# Editing a minibinder against single-stranded DNA-binding protein

The target, single-stranded DNA-binding protein: MNKVILVGRLAQDPEVRYTQTGKAVASFNLAVNRYVSQGQQQTDFIPIVAWERLAETCGNNLTKGQRILVEGRLQIRSYETADGQKRRVAEVVALSIEFLERKQTAAAGGGSGSSFDVSSIGSDVFPPEEEIPF

The starting minibinder: GSGGADEEIRLFLAANALLVEAVQQDDEALVERIVEEFPEDKREEFRRLLKKNYKMMMEFKKEMEAEQ

Here is the predicted structure of the unmutated complex.
């Protein structure tokens, strides 16, 4: 079994790129606080990768600072530097992402429910498809 | 093609993961070493992207620490 579940905030806006065959990939780091001694917190940054439809969802809906739940798998990969050294990186390949934060801009946030607040719900009906203009 | 585009994406993803180390150590010079691992014709693009992301992550790190 290889399962990772994380709750944190985007440390940057997602970067979306497309493969030569047109598959989307999104990349960002998730900031996850870890309690240490005496009430202090330390921030861990965890690289997140999403593919295809989920990648486009990230690019269209997520920005720096938003709080999300990520379910995915841990991937360890090696790559070789230009000078021939091997390095290892760890990343989480997202299988699902859930929005956890209260919506701050009710009027601009798609207009459905106009003031829909996601900070306290486990099911996000946000932003509804009927609010997509065309 | 496909090997070149896919390899660029693999390097881009690795670079994003390597930024974590630079941010953790407050070591902006490590960002430049990461850039040097890219093909020469892509280095300027990736330098701008990685420096932007490094700055955003460092700012966010300070914000998270200030929140307690």
């Amino acid at each position: 079994m290889n399962k990772v579940i994380l709750v944190g905030r985007l440390a940057q806006d997602p970067e979306v790129r497309y493969t030569q065959t047109g598959k989307a990939v999104a990349s960002f780091n998730l900031a996850v606080n870890r309690y240490v001694s005496q009430g202090q917190q330390q921030t861990d940054f965890i690289p997140i990768v999403a593919w295809e439809r989920l990648a486009e969802t990230c690019g269209n809906n997520l920005t720096k600072g938003q709080r999300i739940l990520v379910e995915g798998r841990l991937q360890i990969r090696s790559y070789e530097t230009a000078d021939g050294q091997k390095r290892r990186v760890a990343e989480v390949v997202a299988l699902s992402i859930e929005f956890l934060e209260r919506k701050q801009t009710a009027a601009a946030g798609g207009g459905s429910g106009s003031s829909f607040d996601v900070s306290s719900i486990g099911s996000d009906v946000f932003p509804p498809e009927e609010e997509i203009p065309f | 093609g496909s090997g070149g585009a896919d390899e660029e994406i693999r390097l881009f993803l690795a670079a994003n993961a390597l930024l974590v180390e630079a941010v953790q150590q407050d070591d902006e010079a490590l960002v430049e070493r990461i850039v040097e691992e890219f093909p020469e014709d892509k280095r300027e693009e990736f330098r701008r992207l990685l420096k932007k992301n490094y700055k955003m992550m460092m700012e966010f790190k300070k914000e998270m620490e200030a929140e307690q």

All structures and binding outcomes here are computational predictions, not measurements.

## 1. What do the binder edits D6P and F60E do?

Result: Predicted affinity is about the same, so the starting design remains the running best. Binder Phe60 lies against target Arg9, Ala11, Ala31, Lys64 and Gly65. Glu60 keeps the Ala11 packing and forms a salt bridge with Lys64, perhaps offsetting the ring's loss. D6P gives up only a glancing contact with target Thr19.

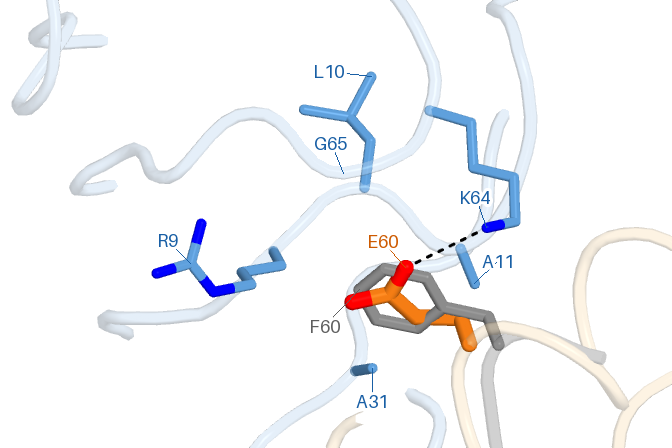
F60E near target Ala11 and Lys64, with the old side chain gray, the new one orange and target residues blue. In every panel, a dashed line is a polar contact in that particular model; the text counts only contacts that most of the models share.

## 2. How does a variant with A14P and A17V fare?

Result: Predicted affinity falls. Binder position 14 still meets target Tyr79, and position 17 still meets target Pro47 and Val89, so the contacts offer no explanation. Proline, lacking a backbone NH, may disturb helix 1, and valine also suits helices less than alanine.

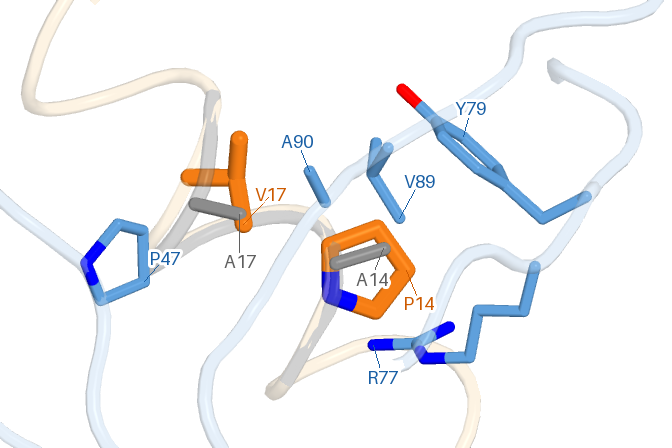
A14P and A17V with target Pro47, Tyr79 and Val89.

## 3. What if F60E is paired with L18I?

Result: Predicted affinity holds steady, and neither edit is kept. Binder Ile18 covers target Tyr79 and Val89, as the similarly sized leucine does. Binder Glu60 again trades broad packing for a salt bridge to target Lys64, suggesting that the ring is dispensable.

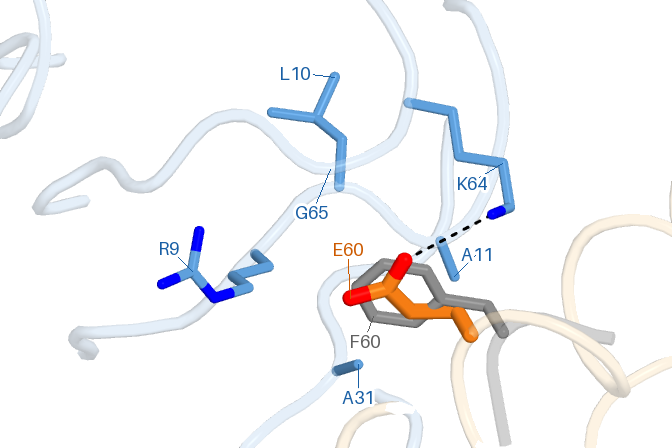
F60E with target Arg9, Ala11 and Lys64.

## 4. What follows from A14E and V20I?

Result: Predicted affinity is lower. Binder Ile20 adds target Asn29 and Ile46 to its neighbours, but binder Glu14 leaves target Tyr79, whose ring may prefer a nonpolar partner. Binder Glu37 also loses its bonds to target Tyr79 and Arg87.

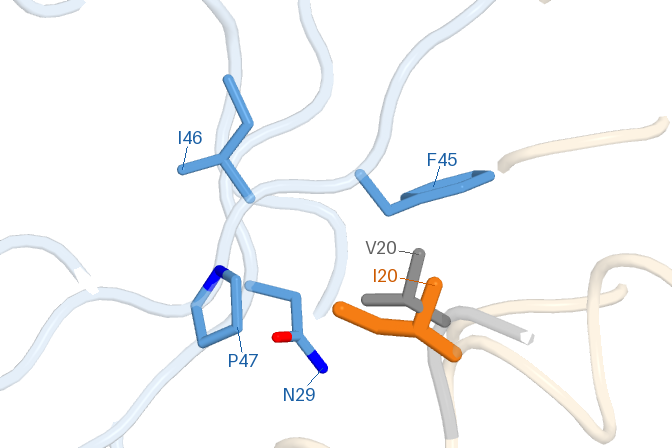
V20I among target Asn29, Phe45, Ile46 and Pro47.

## 5. How do L13Y, L18F and N53L act together?

Result: Predicted affinity falls sharply. Binder Tyr13 and Leu53 keep the old partners, while Phe18 exchanges target Val89 for Arg87. The new rings may displace helix 1, since binder Phe12, Asn16 and Ala17 lose contact with target Arg17, Gln12 and Pro47, respectively.

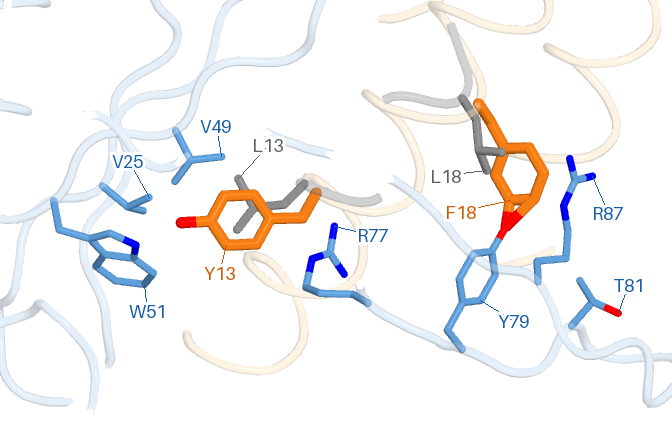
L13Y and L18F with target Val25, Val49, Tyr79 and Arg87.

## 6. What about L13W, E59V and F60I?

Result: This variant has lower predicted affinity. Binder Trp13 reaches target Trp51 and Phe134, but its bulk may be why binder Phe12 and Asn16 part from target Ser27. On helix 3, uncharged Val59 gives up a salt bridge to target Lys64, and Ile60 covers less of the target.

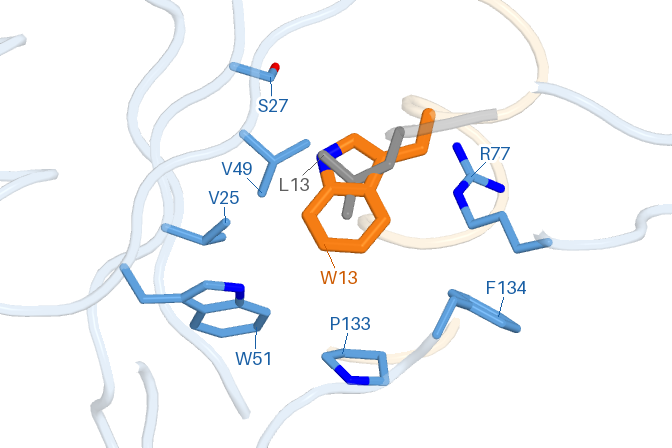
L13W with target Val25, Val49, Trp51 and Phe134.

## 7. Where do A17W, V20W and M57L lead?

Result: Predicted affinity is far lower. Both tryptophans replace small binder residues facing target Pro47 and may be too bulky there. Although binder Trp20 hydrogen-bonds to the backbone of target Phe45, binder Glu37 loses its bonds to target Tyr79 and Arg87. Binder Leu57 trades target Gln12 for Ala11.

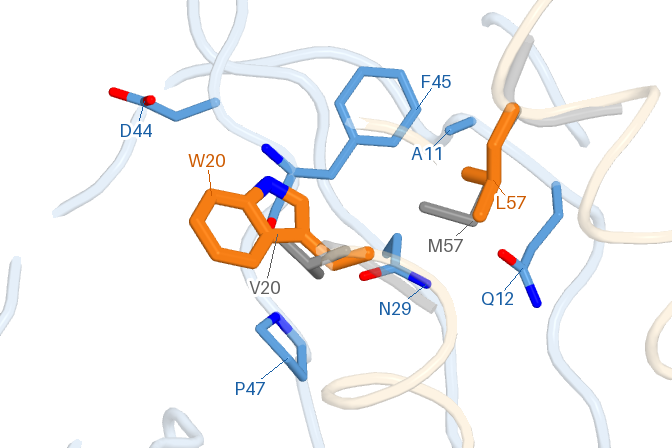
M57L and V20W with target Gln12, Asn29, Phe45 and Pro47.

## 8. What does G3Y do alone?

Result: Predicted affinity is essentially unchanged, and glycine stays. From the binder's opening loop, Tyr3 only grazes target Lys23, so its ring probably buries little surface.

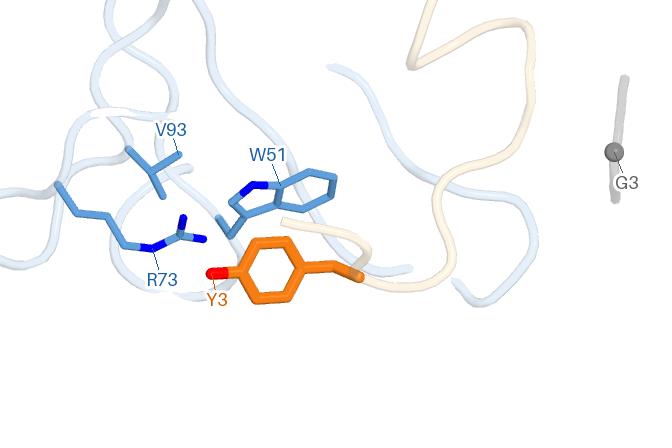
G3Y with target Trp51, Arg73 and Val93, the old binder overlaid on the new pose.

## 9. What is the effect of M56I?

Result: Predicted affinity rises, making this the running best. On binder helix 3, Ile56 keeps methionine's packing against target Gln12 and Lys64 but loses a backbone hydrogen bond to Lys64. The contacts do not explain the gain.

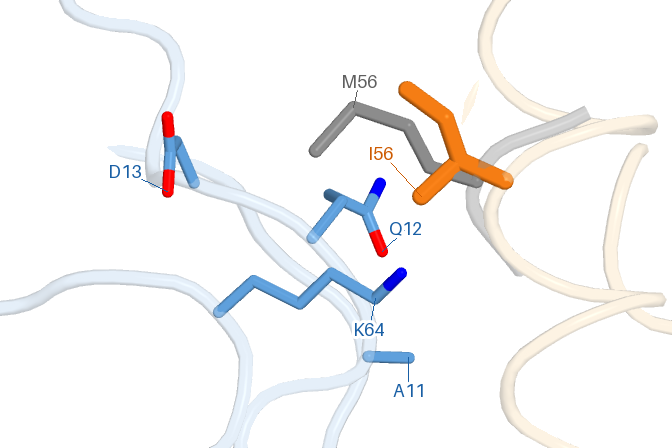
M56I beside target Gln12 and Lys64.

## 10. What happens on adding A17V, P39S and K61N?

Result: Predicted affinity falls. Binder Val17 and Asn61 keep the old partners, and Ser39 loses only a faint contact with target Ala82. Binder Leu18, however, separates from target Val89. A17V also appears in variant 2, which casts suspicion on its branched side chain without isolating it.

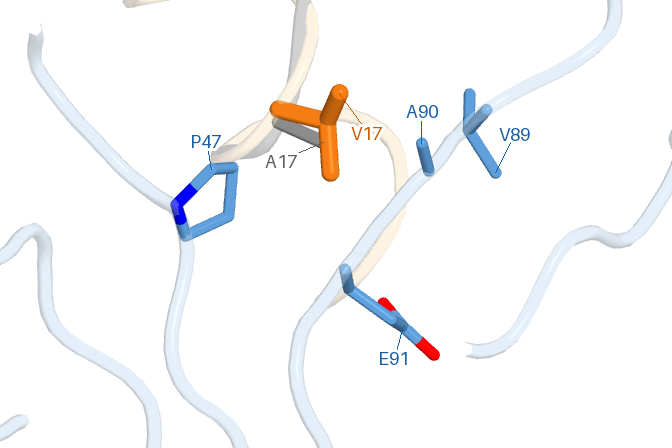
A17V beside target Pro47 and Val89.

## 11. How does the design respond to R10G, L13I and E65F?

Result: Predicted affinity is lower. Binder positions 9, 10 and 13 all lose target Phe134, although Gly10 and Ile13 engage target Arg77. Binder Phe65 finds no lasting partner, and flexible glycine may loosen helix 1.

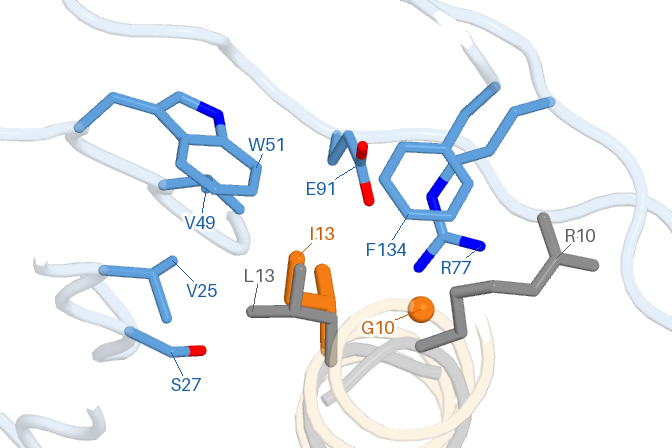
L13I and R10G with target Val49, Arg77 and Phe134.

## 12. What does V20W do by itself?

Result: Predicted affinity falls. Binder Trp20 rests against target Phe45 and Pro47, just as valine does, while binder Asn16 loses a hydrogen bond to target Asn29. The larger side chain may disturb how helix 1 sits.

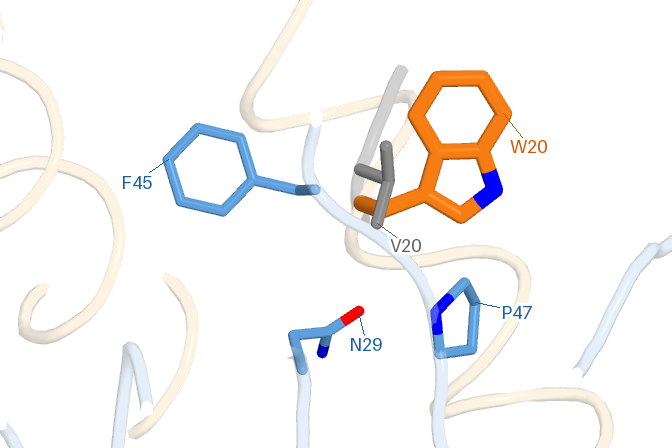
V20W with target Asn29, Phe45 and Pro47.

## 13. And M57F by itself?

Result: Predicted affinity falls steeply. Binder Phe57 retains target Gln12, Asn29 and Phe45 and even adds Ala11, so lost contacts are not the explanation. Flexible methionine plausibly fits this partly polar site in a way a rigid ring cannot.

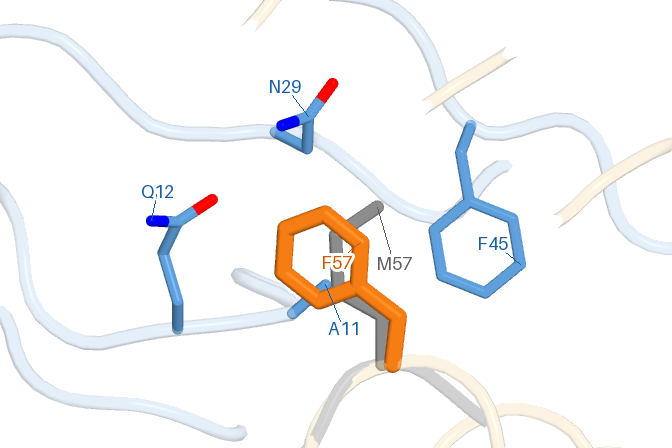
M57F among target Ala11, Gln12, Asn29 and Phe45.

## 14. What comes of D6W, A17N and E37K?

Result: Predicted affinity is much lower. Binder Trp6 gains packing on the target's tail, Ile132 to Phe134, but Asn17 puts a polar group against nonpolar target Pro47 and Val89. On helix 2, E37K removes a hydrogen bond to target Tyr79 and a salt bridge to target Arg87, which may repel the lysine.

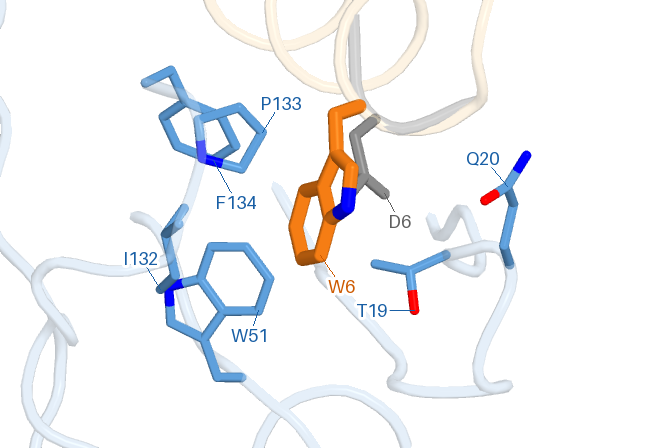
D6W with target Thr19, Ile132, Pro133 and Phe134.

## 15. How do A5S and I56Q compare with the running best?

Result: Predicted affinity is higher, and both edits carry forward. Binder Gln56 stays against target Gln12 and hydrogen-bonds to the side chain and backbone of target Asp13, which isoleucine's side chain cannot do. Binder Ser5, like alanine, only brushes target Gln20, so I56Q is the likelier contributor, though it is not tested alone.

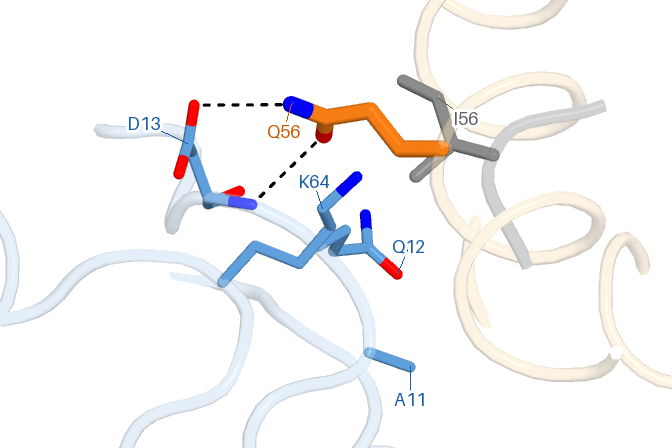
I56Q beside target Gln12, Asp13 and Lys64.

## 16. What happens with G4L, N16H and F60V?

Result: Predicted affinity rises, and all three join the running best. In the binder's loop, Leu4 leans on target Arg17 and makes backbone-to-backbone hydrogen bonds with Tyr18 and Gln20, possibly anchoring the loop. Binder His16 keeps a hydrogen bond to target Ser27 and swaps one to Gln12 for packing against Glu15. The smaller binder Val60 retains target Ala11 and Lys64.

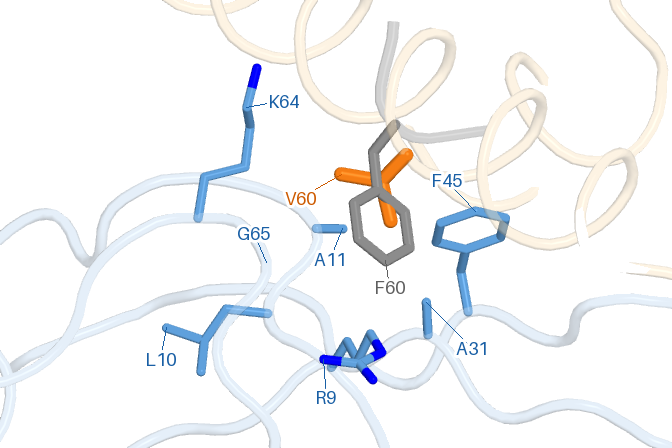
F60V with target Ala11, Ala31 and Lys64.

## 17. What do G1Q and I9M bring?

Result: Predicted affinity is lower. Binder Met9 keeps target Thr19 and Val25 but loses Phe134, while binder Gln1 only skims target Gln20. The salt bridge between binder Glu37 and target Arg87 also disappears, and either loss could matter.

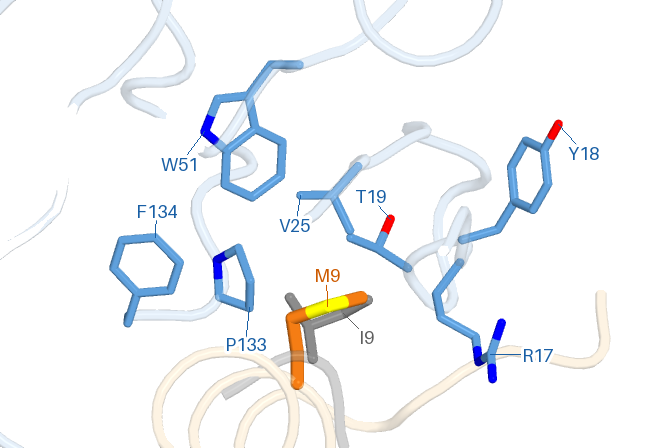
I9M with target Thr19, Val25 and Phe134.

## 18. How does a variant with A14V and H16M do?

Result: Predicted affinity rises, and both edits are kept. Binder Val14 holds target Tyr79 and also reaches Arg77. Binder Met16 gives up the hydrogen bond to target Ser27 but still lies against it and Glu15. With binder Leu18 regaining target Val89, better nonpolar packing along helix 1 is a plausible cause.

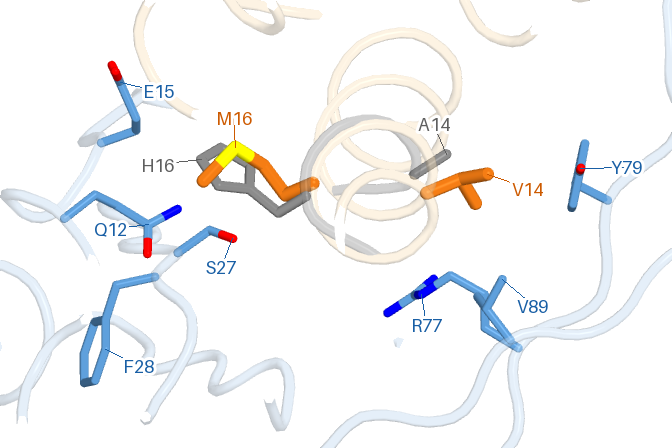
H16M and A14V with target Glu15, Ser27, Arg77 and Tyr79.

## The overall best and what the target wants

Variant 18 is the overall best, with far higher predicted affinity than the starting design. Its net edits are G4L, A5S, A14V, N16M, M56Q and F60V.

Its sequence: GSGLSDEEIRLFLVAMALLVEAVQQDDEALVERIVEEFPEDKREEFRRLLKKNYKQMMEVKKEMEAEQ

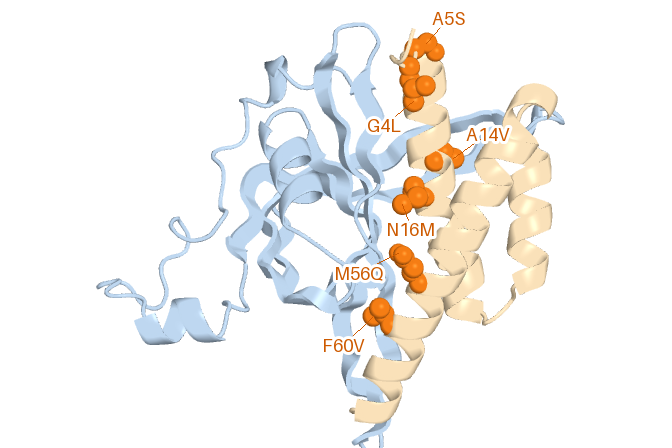
The final complex, with the target pale blue, the binder pale orange and side chains that differ from the start as orange spheres.

The predictions favor a largely nonpolar helix 1 laid across the target's strands. Compact binder Val14, Ala17 and Val20 suit the surface formed by target Tyr79, Val89, Pro47 and Phe45. Binder Ile9, Phe12, Leu13, Met16 and Leu18 extend that face, while Leu4 ties the preceding loop to target Arg17, Tyr18 and Gln20.

On binder helix 3, they favor flexible Met57 against target Asn29 and Phe45, hydrogen-bonding Gln56 beside target Asp13, and acidic Glu59 near target Lys64. A modest side chain such as valine suffices at binder position 60.

The clearest things to avoid in the binder are phenylalanine at 57 and tryptophan at 20, each tested alone. Combined edits also argue, less firmly, against enlarging Ala17, placing rings at 13, putting proline or glutamate at 14, and reversing the charge of Glu37. On this surface, added bulk and extra contacts do not by themselves raise predicted affinity.